The antibody covers a mostly helical face of Cpp29, a Campylobacter protein. Leucines, valines and aromatic residues from the helices and neighbouring strands form a hydrophobic surface there, with glutamates and asparagines alongside. Every verdict on binding here comes from computed scoring of modelled structures, with no experimental measurement behind it.

Target: MLGTRIVLDEEKIIKEGVYCLKELYAYLDGVAKEAHMIKQDKFTYFCQGDENDLASLGIFTNNNVVFNEAITKNLKEWVWLKDNIPYLDVIEEAKKEKDGIWN

Starting Fv: VH: EVQLVQSGAEVKKPGSSVKVSCKASGYFFSFQLIHWVRQAPGQGLEWIGEILPALEMANYNQKFKDRATLTVDKSTSTAYMELSSLRSEDTAVYYCARGLGKRGAPSALDIWGQGTLVTVSS VL: DIQMTQSPSSVSASVGDRVTITCKASQGIGNYLAWYQQKPGKSPKLLIYATNNRPSGVPSRFSDSGSGTDFTLTISSLQPEDFATYFCQQHRSSPVTFGGGTKVEIK

Predicted structure:
């Protein structure tokens, strides 16, 4: 079963006051819903366990979160999960790309 | 500019293998699906499979599962499709294409390579 | 596998005509349908996805309708550059499948 765990730096967000924490979580929940993923807890979304799982991870990650500065500048952790175990560090993978916004 | 640029045409004998390359540029390669589709002369389009480069995980059309292998080289942003045990019916133009990645169209194919003609003849 | 039955296989029409192409799925696919245009010797080009979502550069004369199993692509006023073959595609379920194509010929 594929999924993702994404943890925001809540202290930083609140202290800086640039973004509303509640709105950032609502955004992530909305992207997960659009990606046909199931929320498991505050930080964790699972794919449905069907043939669309790879597409679901793509929808959630690409064009919706990895290029959203409000999210990427305020991350503590972002991993993809396989069987609820970290399988890929999304932050480290994104840093390898020349065209990534993490430079 | 987003581009997928494929390797050149190939002529192969029955029983051999072919490996077609697809070099991606202008977008975040690791997190977006690459699909492979073929078109035999005068025929429609047939999906071979898809790969998510960051995971190097592929889904295959069952028709091709025993003969097709999808891989990537993340360091060069290049996807590969290898088809083994070639037959004359495998003569086709092979395309790579990028999945759009939106909920209403997760595997709508918004960017296509120029195509690679593979001819299988004795 | 979900079979996509596309009709007609070809159509002859004049510039300015309204052209409709139908695509029927063997089971429900929601709106997980895309339409492609392919000109001779070229790769396919995405025209429409998920009900009237046109990528940048696709003219507004192209529209689609339907959900579930029955879908229609409409060219409201055929132009000379619309001479091409058109394909539908479902991507609700693996394997992704395409319709057989409709060749649009200008009279």
């Amino acid at each position: 079963m594929l999924g993702t765990r994404i943890v925001l730096d809540e202290e930083k967000i609140i202290k800086e006051g640039v973004y509303c924490l509640k709105e950032l979580y609502a955004y992530l929940d909305g992207v997960a819903k659009e990606a046909h993923m199931i929320k498991q807890d505050k930080f964790t979304y699972f794919c449905q366990g069907d043939e669309n799982d790879l597409a679901s991870l793509g929808i959630f990650t690409n064009n919706n979160v990895v290029f959203n500065e409000a999210i990427t500048k305020n991350l503590k952790e972002w991993v993809w999960l396989k069987d609820n175990i970290p399988y890929l560090d999304v932050i480290e993978e994104a840093k390898k790309e020349k065209d990534g916004i993490w430079n | 500019e987003v581009q997928l640029v494929q390797s050149g045409a190939e002529v192969k004998k029955p029983g051999s293998s072919v490996k077609v390359s697809c070099k991606a540029s202008g977008y975040f390669f690791s997190f977006q699906l690459i699909h492979w589709v073929r078109q035999a002369p005068g025929q429609g389009l047939e999906w071979i499979g898809e790969i998510l480069p960051a995971l190097e995980m592929a889904n295959y059309n069952q028709k091709f599962k025993d003969r097709a292998t999808l891989t990537v080289d993340k360091s060069t942003s290049t996807a590969y499709m290898e088809l083994s045990s070639l037959r004359s019916e495998d003569t086709a133009v092979y395309y790579c294409a990028r999945g759009l990645g939106k909920r209403g169209a997760p595997s709508a194919l918004d960017i296509w390579g120029q195509g690679t003609l593979v001819t299988v003849s004795s | 596998d979900i079979q996509m039955t596309q009709s007609p296989s070809s159509v002859s029409a004049s510039v300015g005509d309204r052209v409709t192409i139908t695509c029927k799925a063997s089971q429900g696919i929601g709106n997980y349908l895309a339409w492609y245009q392919q000109k001779p010797g070229k790769s396919p080009k995405l025209l429409i996805y998920a009900t009237n979502n046109r990528p940048s550069g696709v003219p507004s004369r192209f529209s689609d309708s339907g959900s579930g199993t029955d879908f229609t692509l409409t060219i409201s006023s055929l132009q000379p550059e619309d001479f091409a073959t058109y394909f539908c595609q479902q991507h609700r379920s693996s394997p992704v499948t395409f319709g057989g194509g409709t060749k649009v010929e200008i009279k």

Numbering is sequential along each chain and follows no antibody scheme. At the start, heavy-chain Phe28 and Phe31 in CDR-H1 lie against target Val66, Ala94 and their neighbours, while heavy-chain Leu52 and Leu55 in CDR-H2 meet target Trp80. CDR-L3 reaches target Glu51 and Asn52. Each candidate is built from and compared with the template, meaning the best design so far.

Light-chain Arg92→Tyr is predicted to be neutral. The arginine hydrogen-bonds to target Asn52 through its backbone, whereas the tyrosine only brushes that residue. Light-chain Ser94 also loses its backbone bond to target Glu51, which suggests that neither bond contributes much. The starting design remains the template.

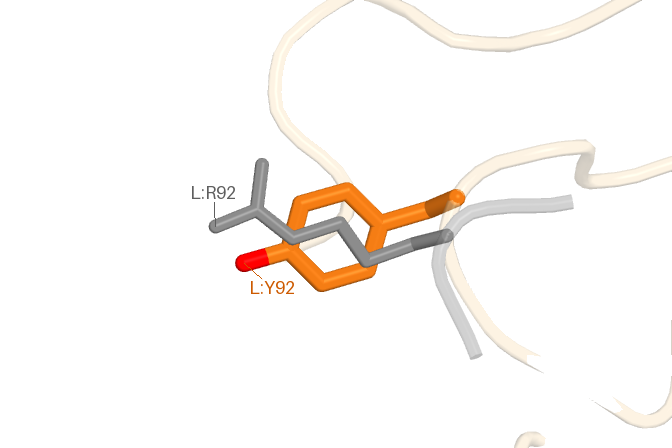
Light-chain Arg92→Tyr, with the old side chain gray and the new one orange; target residues, blue in other close-ups, are too distant to appear. These views use one predicted model apiece and draw its polar contacts as dashes; the description keeps to bonds found in a majority of the models.

Heavy-chain Ala54→Gly scores above the template. The alanine rests against target Trp80, while the glycine only grazes target Trp80 and Leu88. Next door, heavy-chain Leu55 gains contact with target Leu2, although light-chain Ser94 loses its bond to target Glu51. Removing the methyl group may let CDR-H2 settle more comfortably against the strands. This candidate becomes the template.

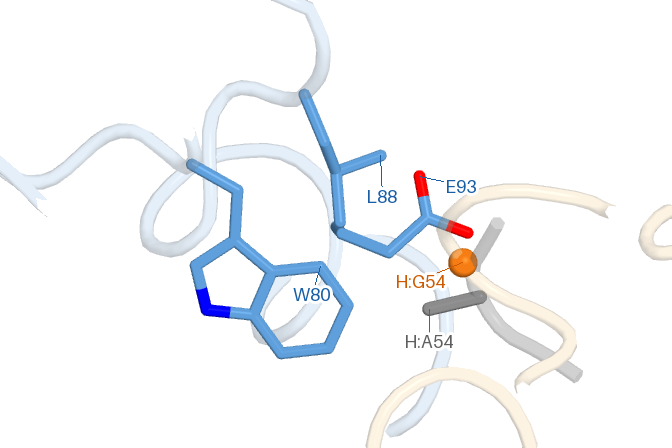
Heavy-chain Ala54→Gly beside target Trp80, Leu88 and Glu93.

Together, heavy-chain Phe29→Asn, Ser30→Arg and Leu55→Met are predicted to weaken binding. The asparagine bonds to target Asn62, the arginine replaces hydrogen bonds to target Glu93 and Glu97 with salt bridges, and the methionine keeps most of the leucine's partners. However, the pose shifts, and heavy-chain Phe28 comes away from target Val66, Ala94 and Glu97. That lost packing may outweigh the polar gains.

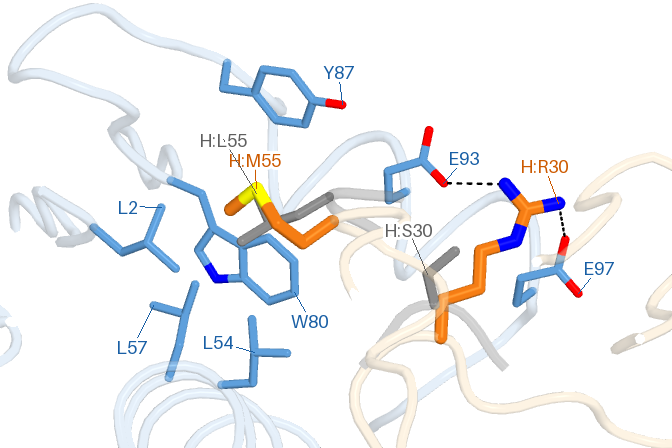
Heavy-chain Leu55→Met and Ser30→Arg with target Trp80, Tyr87, Glu93 and Glu97.

A candidate carrying heavy-chain Ser30→Arg, Gly54→Tyr and Leu55→Phe scores far below the template. It cannot be placed reliably on the target, so its contacts are unknown. Two adjacent rings might crowd the spot where glycine and leucine fit against target Trp80, but no single mutation can be blamed.

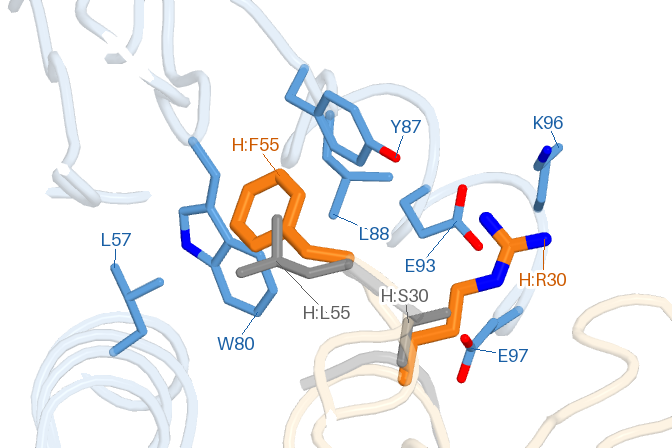
Heavy-chain Leu55→Phe and Ser30→Arg, laid onto the template's pose near target Trp80, Tyr87, Glu93 and Glu97.

Heavy-chain Phe28→Asn, Phe31→Leu and Leu55→Thr are predicted to be strongly deleterious. In the template, the two rings share target Val66 and Ala94, and heavy-chain Phe31 and Leu55 both reach target Trp80. All three replacements are smaller and two are polar. No dependable binding mode emerges, plausibly because so much hydrophobic surface disappears at once.

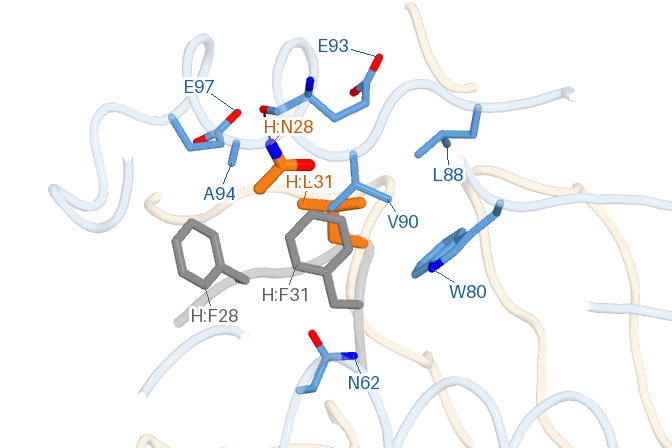
Heavy-chain Phe31→Leu and Phe28→Asn among target Trp80, Val90, Ala94 and Glu97.

With heavy-chain Leu55→Trp, Gly101→Tyr and Lys102→Val, the design scores below the template. The tryptophan keeps the leucine's partners and adds target Leu54, Leu81 and Lys82. The tyrosine lies along a helix that the glycine hardly reaches, bonding to the backbone of target Gly58 and Asn62. The valine, like the lysine, just skims target Ile59. Although heavy-chain Met57 loses target Leu2, the contacts look richer overall and do not explain the decline.

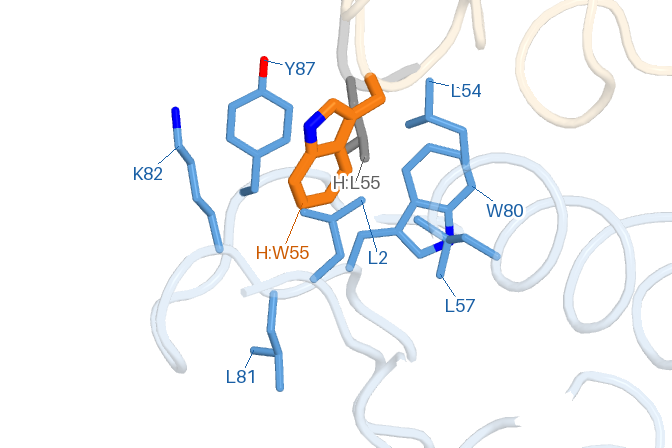
Heavy-chain Leu55→Trp with target Leu2, Leu54, Leu57, Trp80 and Tyr87.

Heavy-chain Gln32→Ser scores level with the template and is not kept. Both side chains touch and hydrogen-bond to target Asn62, so a shorter polar residue seems able to do the same job. Nearby, heavy-chain Phe28 exchanges contact with target Lys98 for Asp99.

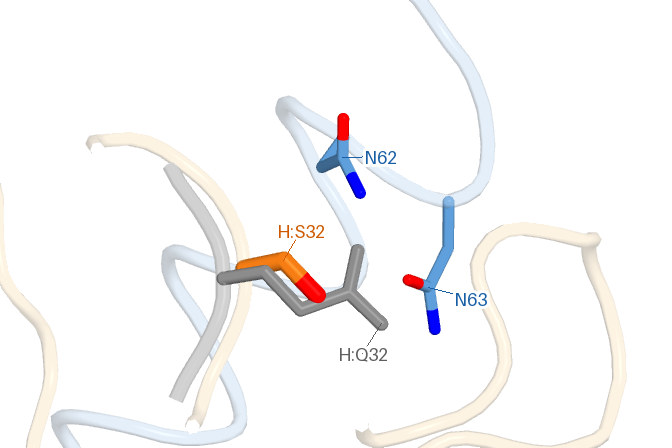
Heavy-chain Gln32→Ser next to target Asn62 and Asn63.

Combining heavy-chain Leu52→Ala, Leu55→Met and Met57→Ile is predicted to weaken binding greatly. The original residues together cover target Leu2, Leu54, Leu57, Trp80 and Tyr87, and the candidate has no trustworthy pose. Shortening one side chain while reshaping two others probably spoils the fit to this hydrophobic patch.

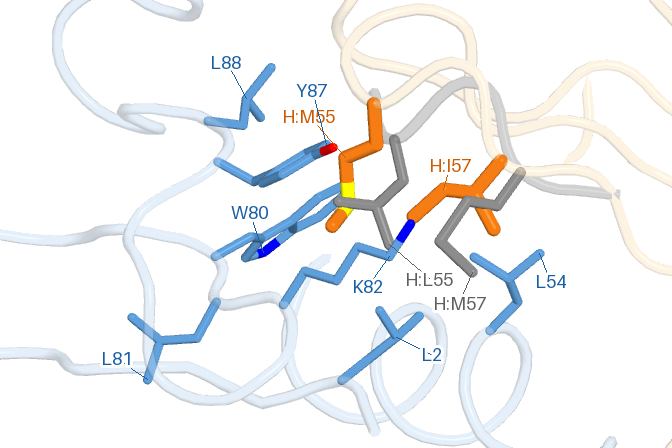
Heavy-chain Leu55→Met and Met57→Ile near target Leu2, Leu54, Trp80 and Tyr87.

Heavy-chain Tyr27→Asn, Gly54→Tyr and Leu55→Val score far below the template, and the antibody's placement becomes uncertain. The original tyrosine only grazes target Glu97, so the CDR-H2 mutations are the likelier cause, though this is not isolated. Valine has less reach than leucine, and a ring again replaces the glycine beside target Trp80.

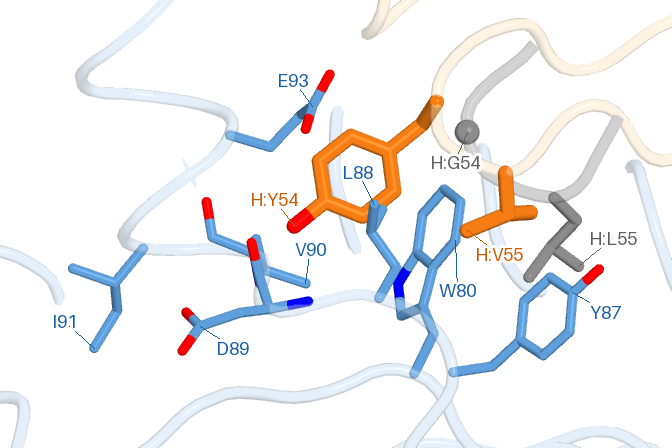
Heavy-chain Leu55→Val and Gly54→Tyr, superimposed on the template's pose beside target Trp80, Tyr87 and Leu88.

On its own, heavy-chain Leu33→Lys is predicted to be highly deleterious. The leucine sits against target Leu54 and Ala55, whose side chains offer nothing to a charged amine. The lysine candidate finds no convincing pose, consistent with the cost of burying a charge on a nonpolar surface.

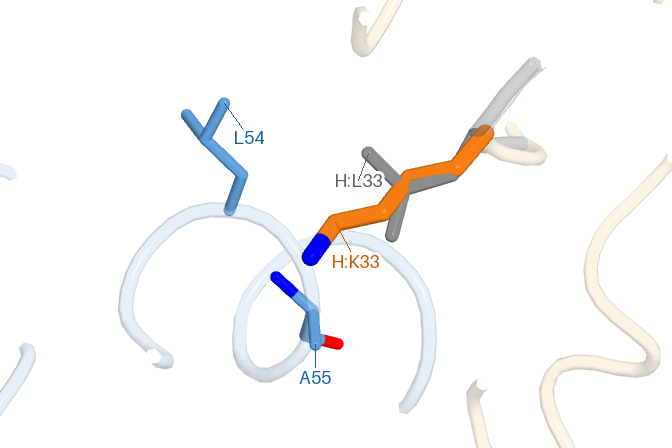
Heavy-chain Leu33→Lys, laid onto the template's pose at target Leu54 and Ala55.

Heavy-chain Phe28→Tyr and Pro106→Leu, with light-chain Ser94→Val, are predicted to strengthen binding. The tyrosine keeps the ring against target Val66, Ala94 and Glu97, and adds hydrogen bonds to target Trp102 and the backbone of Asp99 and Gly100. The leucine meets target Ile59, whereas the proline touches Asn52. The valine stays against target Glu51, and light-chain Tyr32 gains a bond to target His36. Both the hydroxyl and the added hydrophobic contact could help, but their effects cannot be separated. All three mutations enter the template.

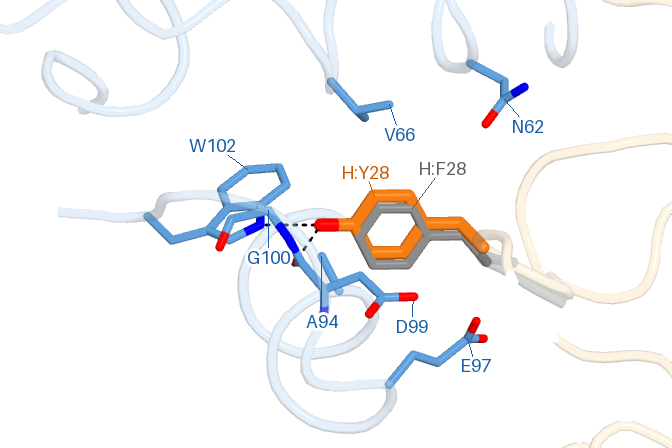
Heavy-chain Phe28→Tyr with target Val66, Ala94, Asp99, Gly100 and Trp102.

The prediction for heavy-chain Phe29→Tyr, Ser30→Arg and Leu52→Phe is neutral. The new tyrosine preserves a backbone bond to target Glu97, the arginine forms salt bridges with target Glu93 and Glu97, and the phenylalanine adds target Gly58 to the leucine's contacts. Meanwhile, heavy-chain Tyr28 loses target Ala94 and its bond to Trp102, and heavy-chain Gln32 loses its bond to target Asn62. Gains and losses may cancel, and the template stays as it is.

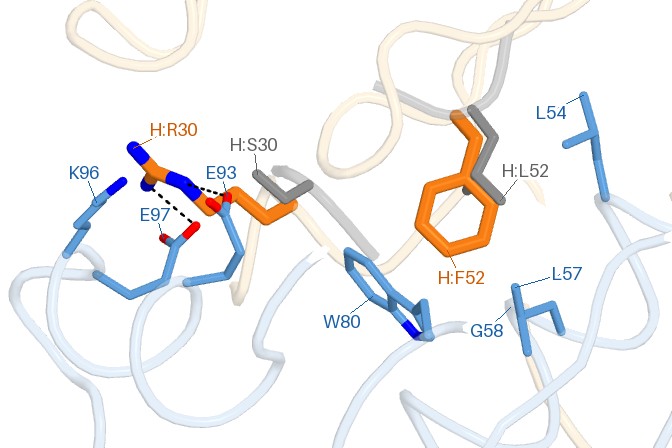
Heavy-chain Ser30→Arg and Leu52→Phe with target Leu54, Trp80, Glu93 and Glu97.

Heavy-chain Phe31→Lys scores far below the template. The ring nestles among target Thr61, Asn62, Val66, Trp80, Val90, Glu93 and Ala94, and with lysine the complex cannot be modelled with confidence. Even with a glutamate nearby, a flexible charged chain appears to be a poor substitute in this largely hydrophobic pocket.

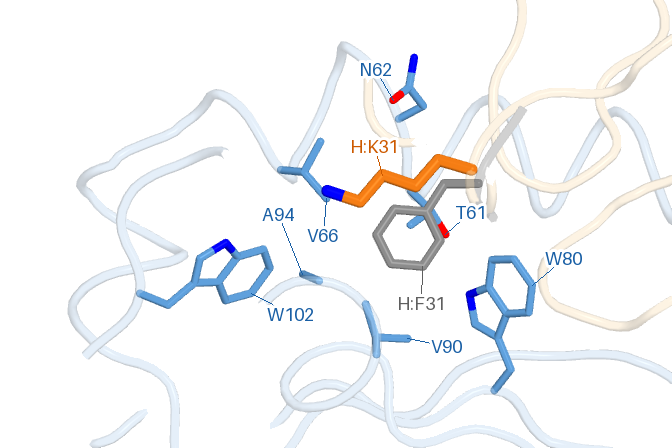
Heavy-chain Phe31→Lys, placed in the template's pose among target Thr61, Val66, Trp80, Val90 and Ala94.

Heavy-chain Gln32→His, Asn59→Val and Ala105→His are predicted to be deleterious. The histidine replacing glutamine still touches target Asn62 but makes no hydrogen bond, and the valine trades a bond to the backbone of target Glu51 for contact with target Leu54. Heavy-chain position 105 remains at the fringe of target Ile59. The new packing may not repay the lost polar contacts.

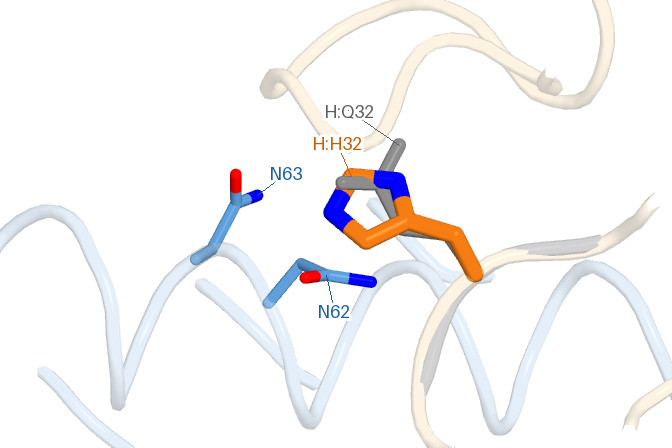
Heavy-chain Gln32→His beside target Asn62 and Asn63.

The candidate with heavy-chain Ser30→Thr, Glu50→Trp and Arg103→Tyr scores far below the template, and it docks differently. The threonine holds none of the serine's bonds to target Glu93 and Glu97, while the tryptophan leans on target Leu54. The arginine's salt bridge to target Glu34 is gone, and the tyrosine instead meets target Thr61, Asn62, Trp80 and Ala94. That is where heavy-chain Phe31 sits in the template, so these new contacts probably reflect a disrupted interface.

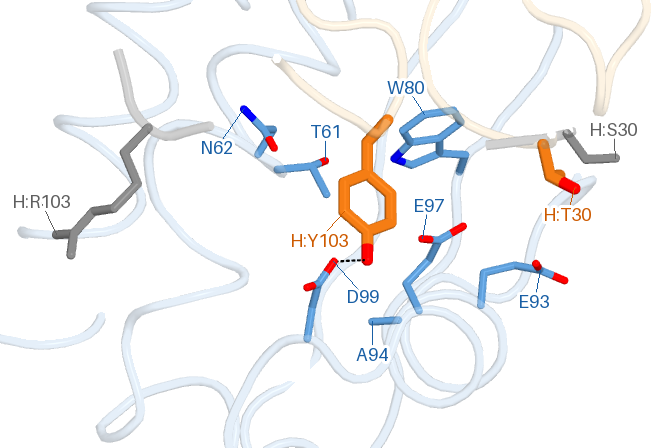
Heavy-chain Arg103→Tyr and Ser30→Thr, with the template laid onto the new pose near target Asn62, Trp80, Ala94 and Asp99.

Heavy-chain Gly26→Arg, Leu33→Phe and Gly101→Leu are predicted to weaken binding sharply. The arginine, like the glycine, scarcely reaches target Asp99, and the phenylalanine retains target Leu54 and Ala55. The new leucine touches target Asn62 in place of a backbone bond to Asn64. Heavy-chain Tyr28 and Gln32 lose hydrogen bonds, but the same losses occur in an earlier neutral candidate. Added bulk may strain the fit, though the contacts leave the size of the drop unexplained.

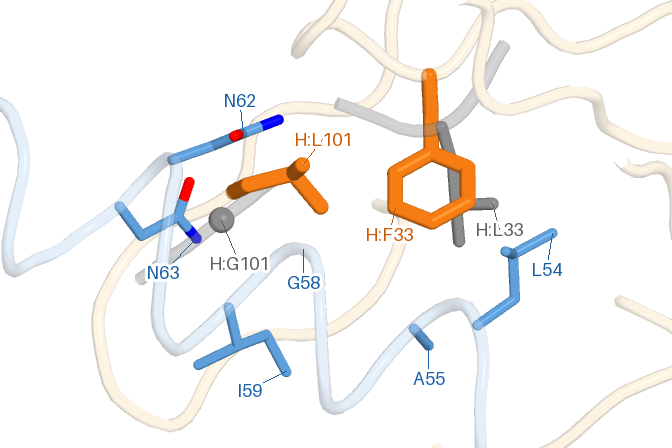
Heavy-chain Gly101→Leu and Leu33→Phe along target Leu54, Ala55, Ile59 and Asn62.

Introducing heavy-chain Ser30→Lys, Asn59→Val and Leu106→Tyr is predicted to be strongly deleterious. The lysine pairs with target Glu93 and Glu97, while heavy-chain Lys74 in the framework loses its own salt bridge to Glu93, so one charge may simply displace another. The valine again gives up the bond to target Glu51. The tyrosine keeps target Ile59, adds Asn52 and Ala55, and bonds to Ser56. These exchanges do not clearly account for so large a decline.

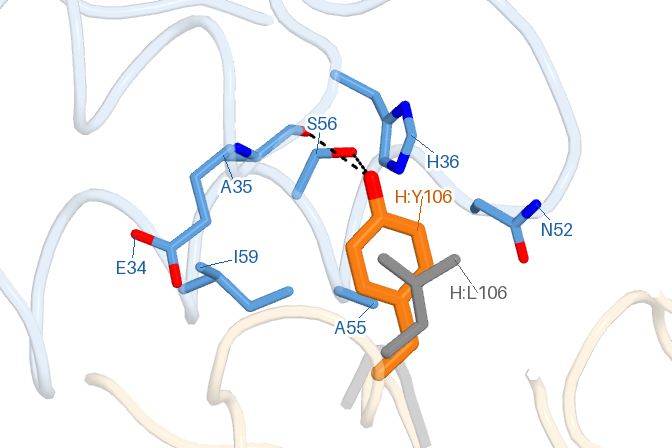
Heavy-chain Leu106→Tyr with target His36, Asn52, Ala55, Ser56 and Ile59.

Heavy-chain Arg103→Pro and Ser107→His, together with light-chain Ser93→Arg, score above the template. The proline gives up the salt bridge to target Glu34 but still touches it, and also fits against target Ile59 and Asn63. Where the serine only skims target Ala55, the histidine bonds to target Asn52, and the new arginine turns a simple contact with target Glu51 into a salt bridge. Heavy-chain Gly101 gains a backbone bond to target Asn62, while heavy-chain Gln32 and light-chain Arg92 lose their hydrogen bonds. Proline may steady CDR-H3 as the other two engage polar groups, but the credit belongs to the set, and all three are kept.

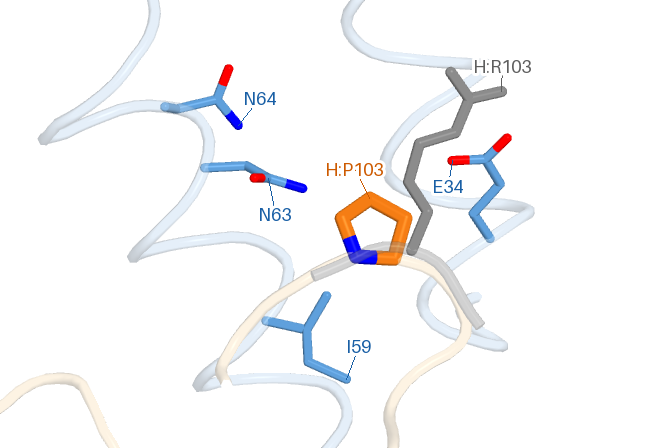
Heavy-chain Arg103→Pro beside target Glu34, Ile59, Asn63 and Asn64.

This candidate is the best overall, scoring far above the start with a confidently predicted interface. It carries heavy-chain Phe28→Tyr, Ala54→Gly, Arg103→Pro, Pro106→Leu and Ser107→His, plus light-chain Ser93→Arg and Ser94→Val.

Final Fv: VH: EVQLVQSGAEVKKPGSSVKVSCKASGYYFSFQLIHWVRQAPGQGLEWIGEILPGLEMANYNQKFKDRATLTVDKSTSTAYMELSSLRSEDTAVYYCARGLGKPGALHALDIWGQGTLVTVSS VL: DIQMTQSPSSVSASVGDRVTITCKASQGIGNYLAWYQQKPGKSPKLLIYATNNRPSGVPSRFSDSGSGTDFTLTISSLQPEDFATYFCQQHRRVPVTFGGGTKVEIK

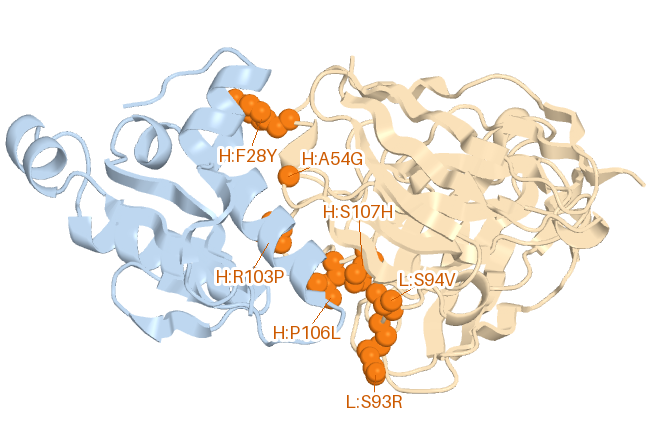
The whole final complex, with the target pale blue, the antibody pale orange and the side chains that differ from the start as orange spheres.

Against this surface, the predictions favor a hydrophobic core built from CDR-H1 and CDR-H2. The clearest cases are heavy-chain Phe31, in the pocket by target Trp80 and Val90, and heavy-chain Leu33, on target Leu54 and Ala55: lysine alone at either position is very costly. Heavy-chain position 28 suits an aromatic ring, whose packing persists in the final model although the tyrosine's hydrogen bonds do not. Around target Trp80, the favored arrangement is heavy-chain Leu52 and Leu55, with Met57 alongside and glycine at position 54, the only improvement traced to a single mutation.

Around that core, the predictions favor polar partners: heavy-chain Ser30 for target Glu93 and Glu97, heavy-chain Lys74 for target Glu93, and heavy-chain Asn59 for the backbone of target Glu51. CDR-H3 and CDR-L3 leave room for change, accepting nonpolar residues at heavy-chain 103 and 106 and light-chain 94, a histidine by target Asn52 and an arginine by target Glu51.

The predictions argue against charge in the core and, on the evidence of combinations only, against replacing heavy-chain Leu55 or adding bulk at heavy-chain Gly54 or Gly101. Extra contacts alone are a poor guide, since no candidate with new salt bridges from heavy-chain position 30 scores above its template.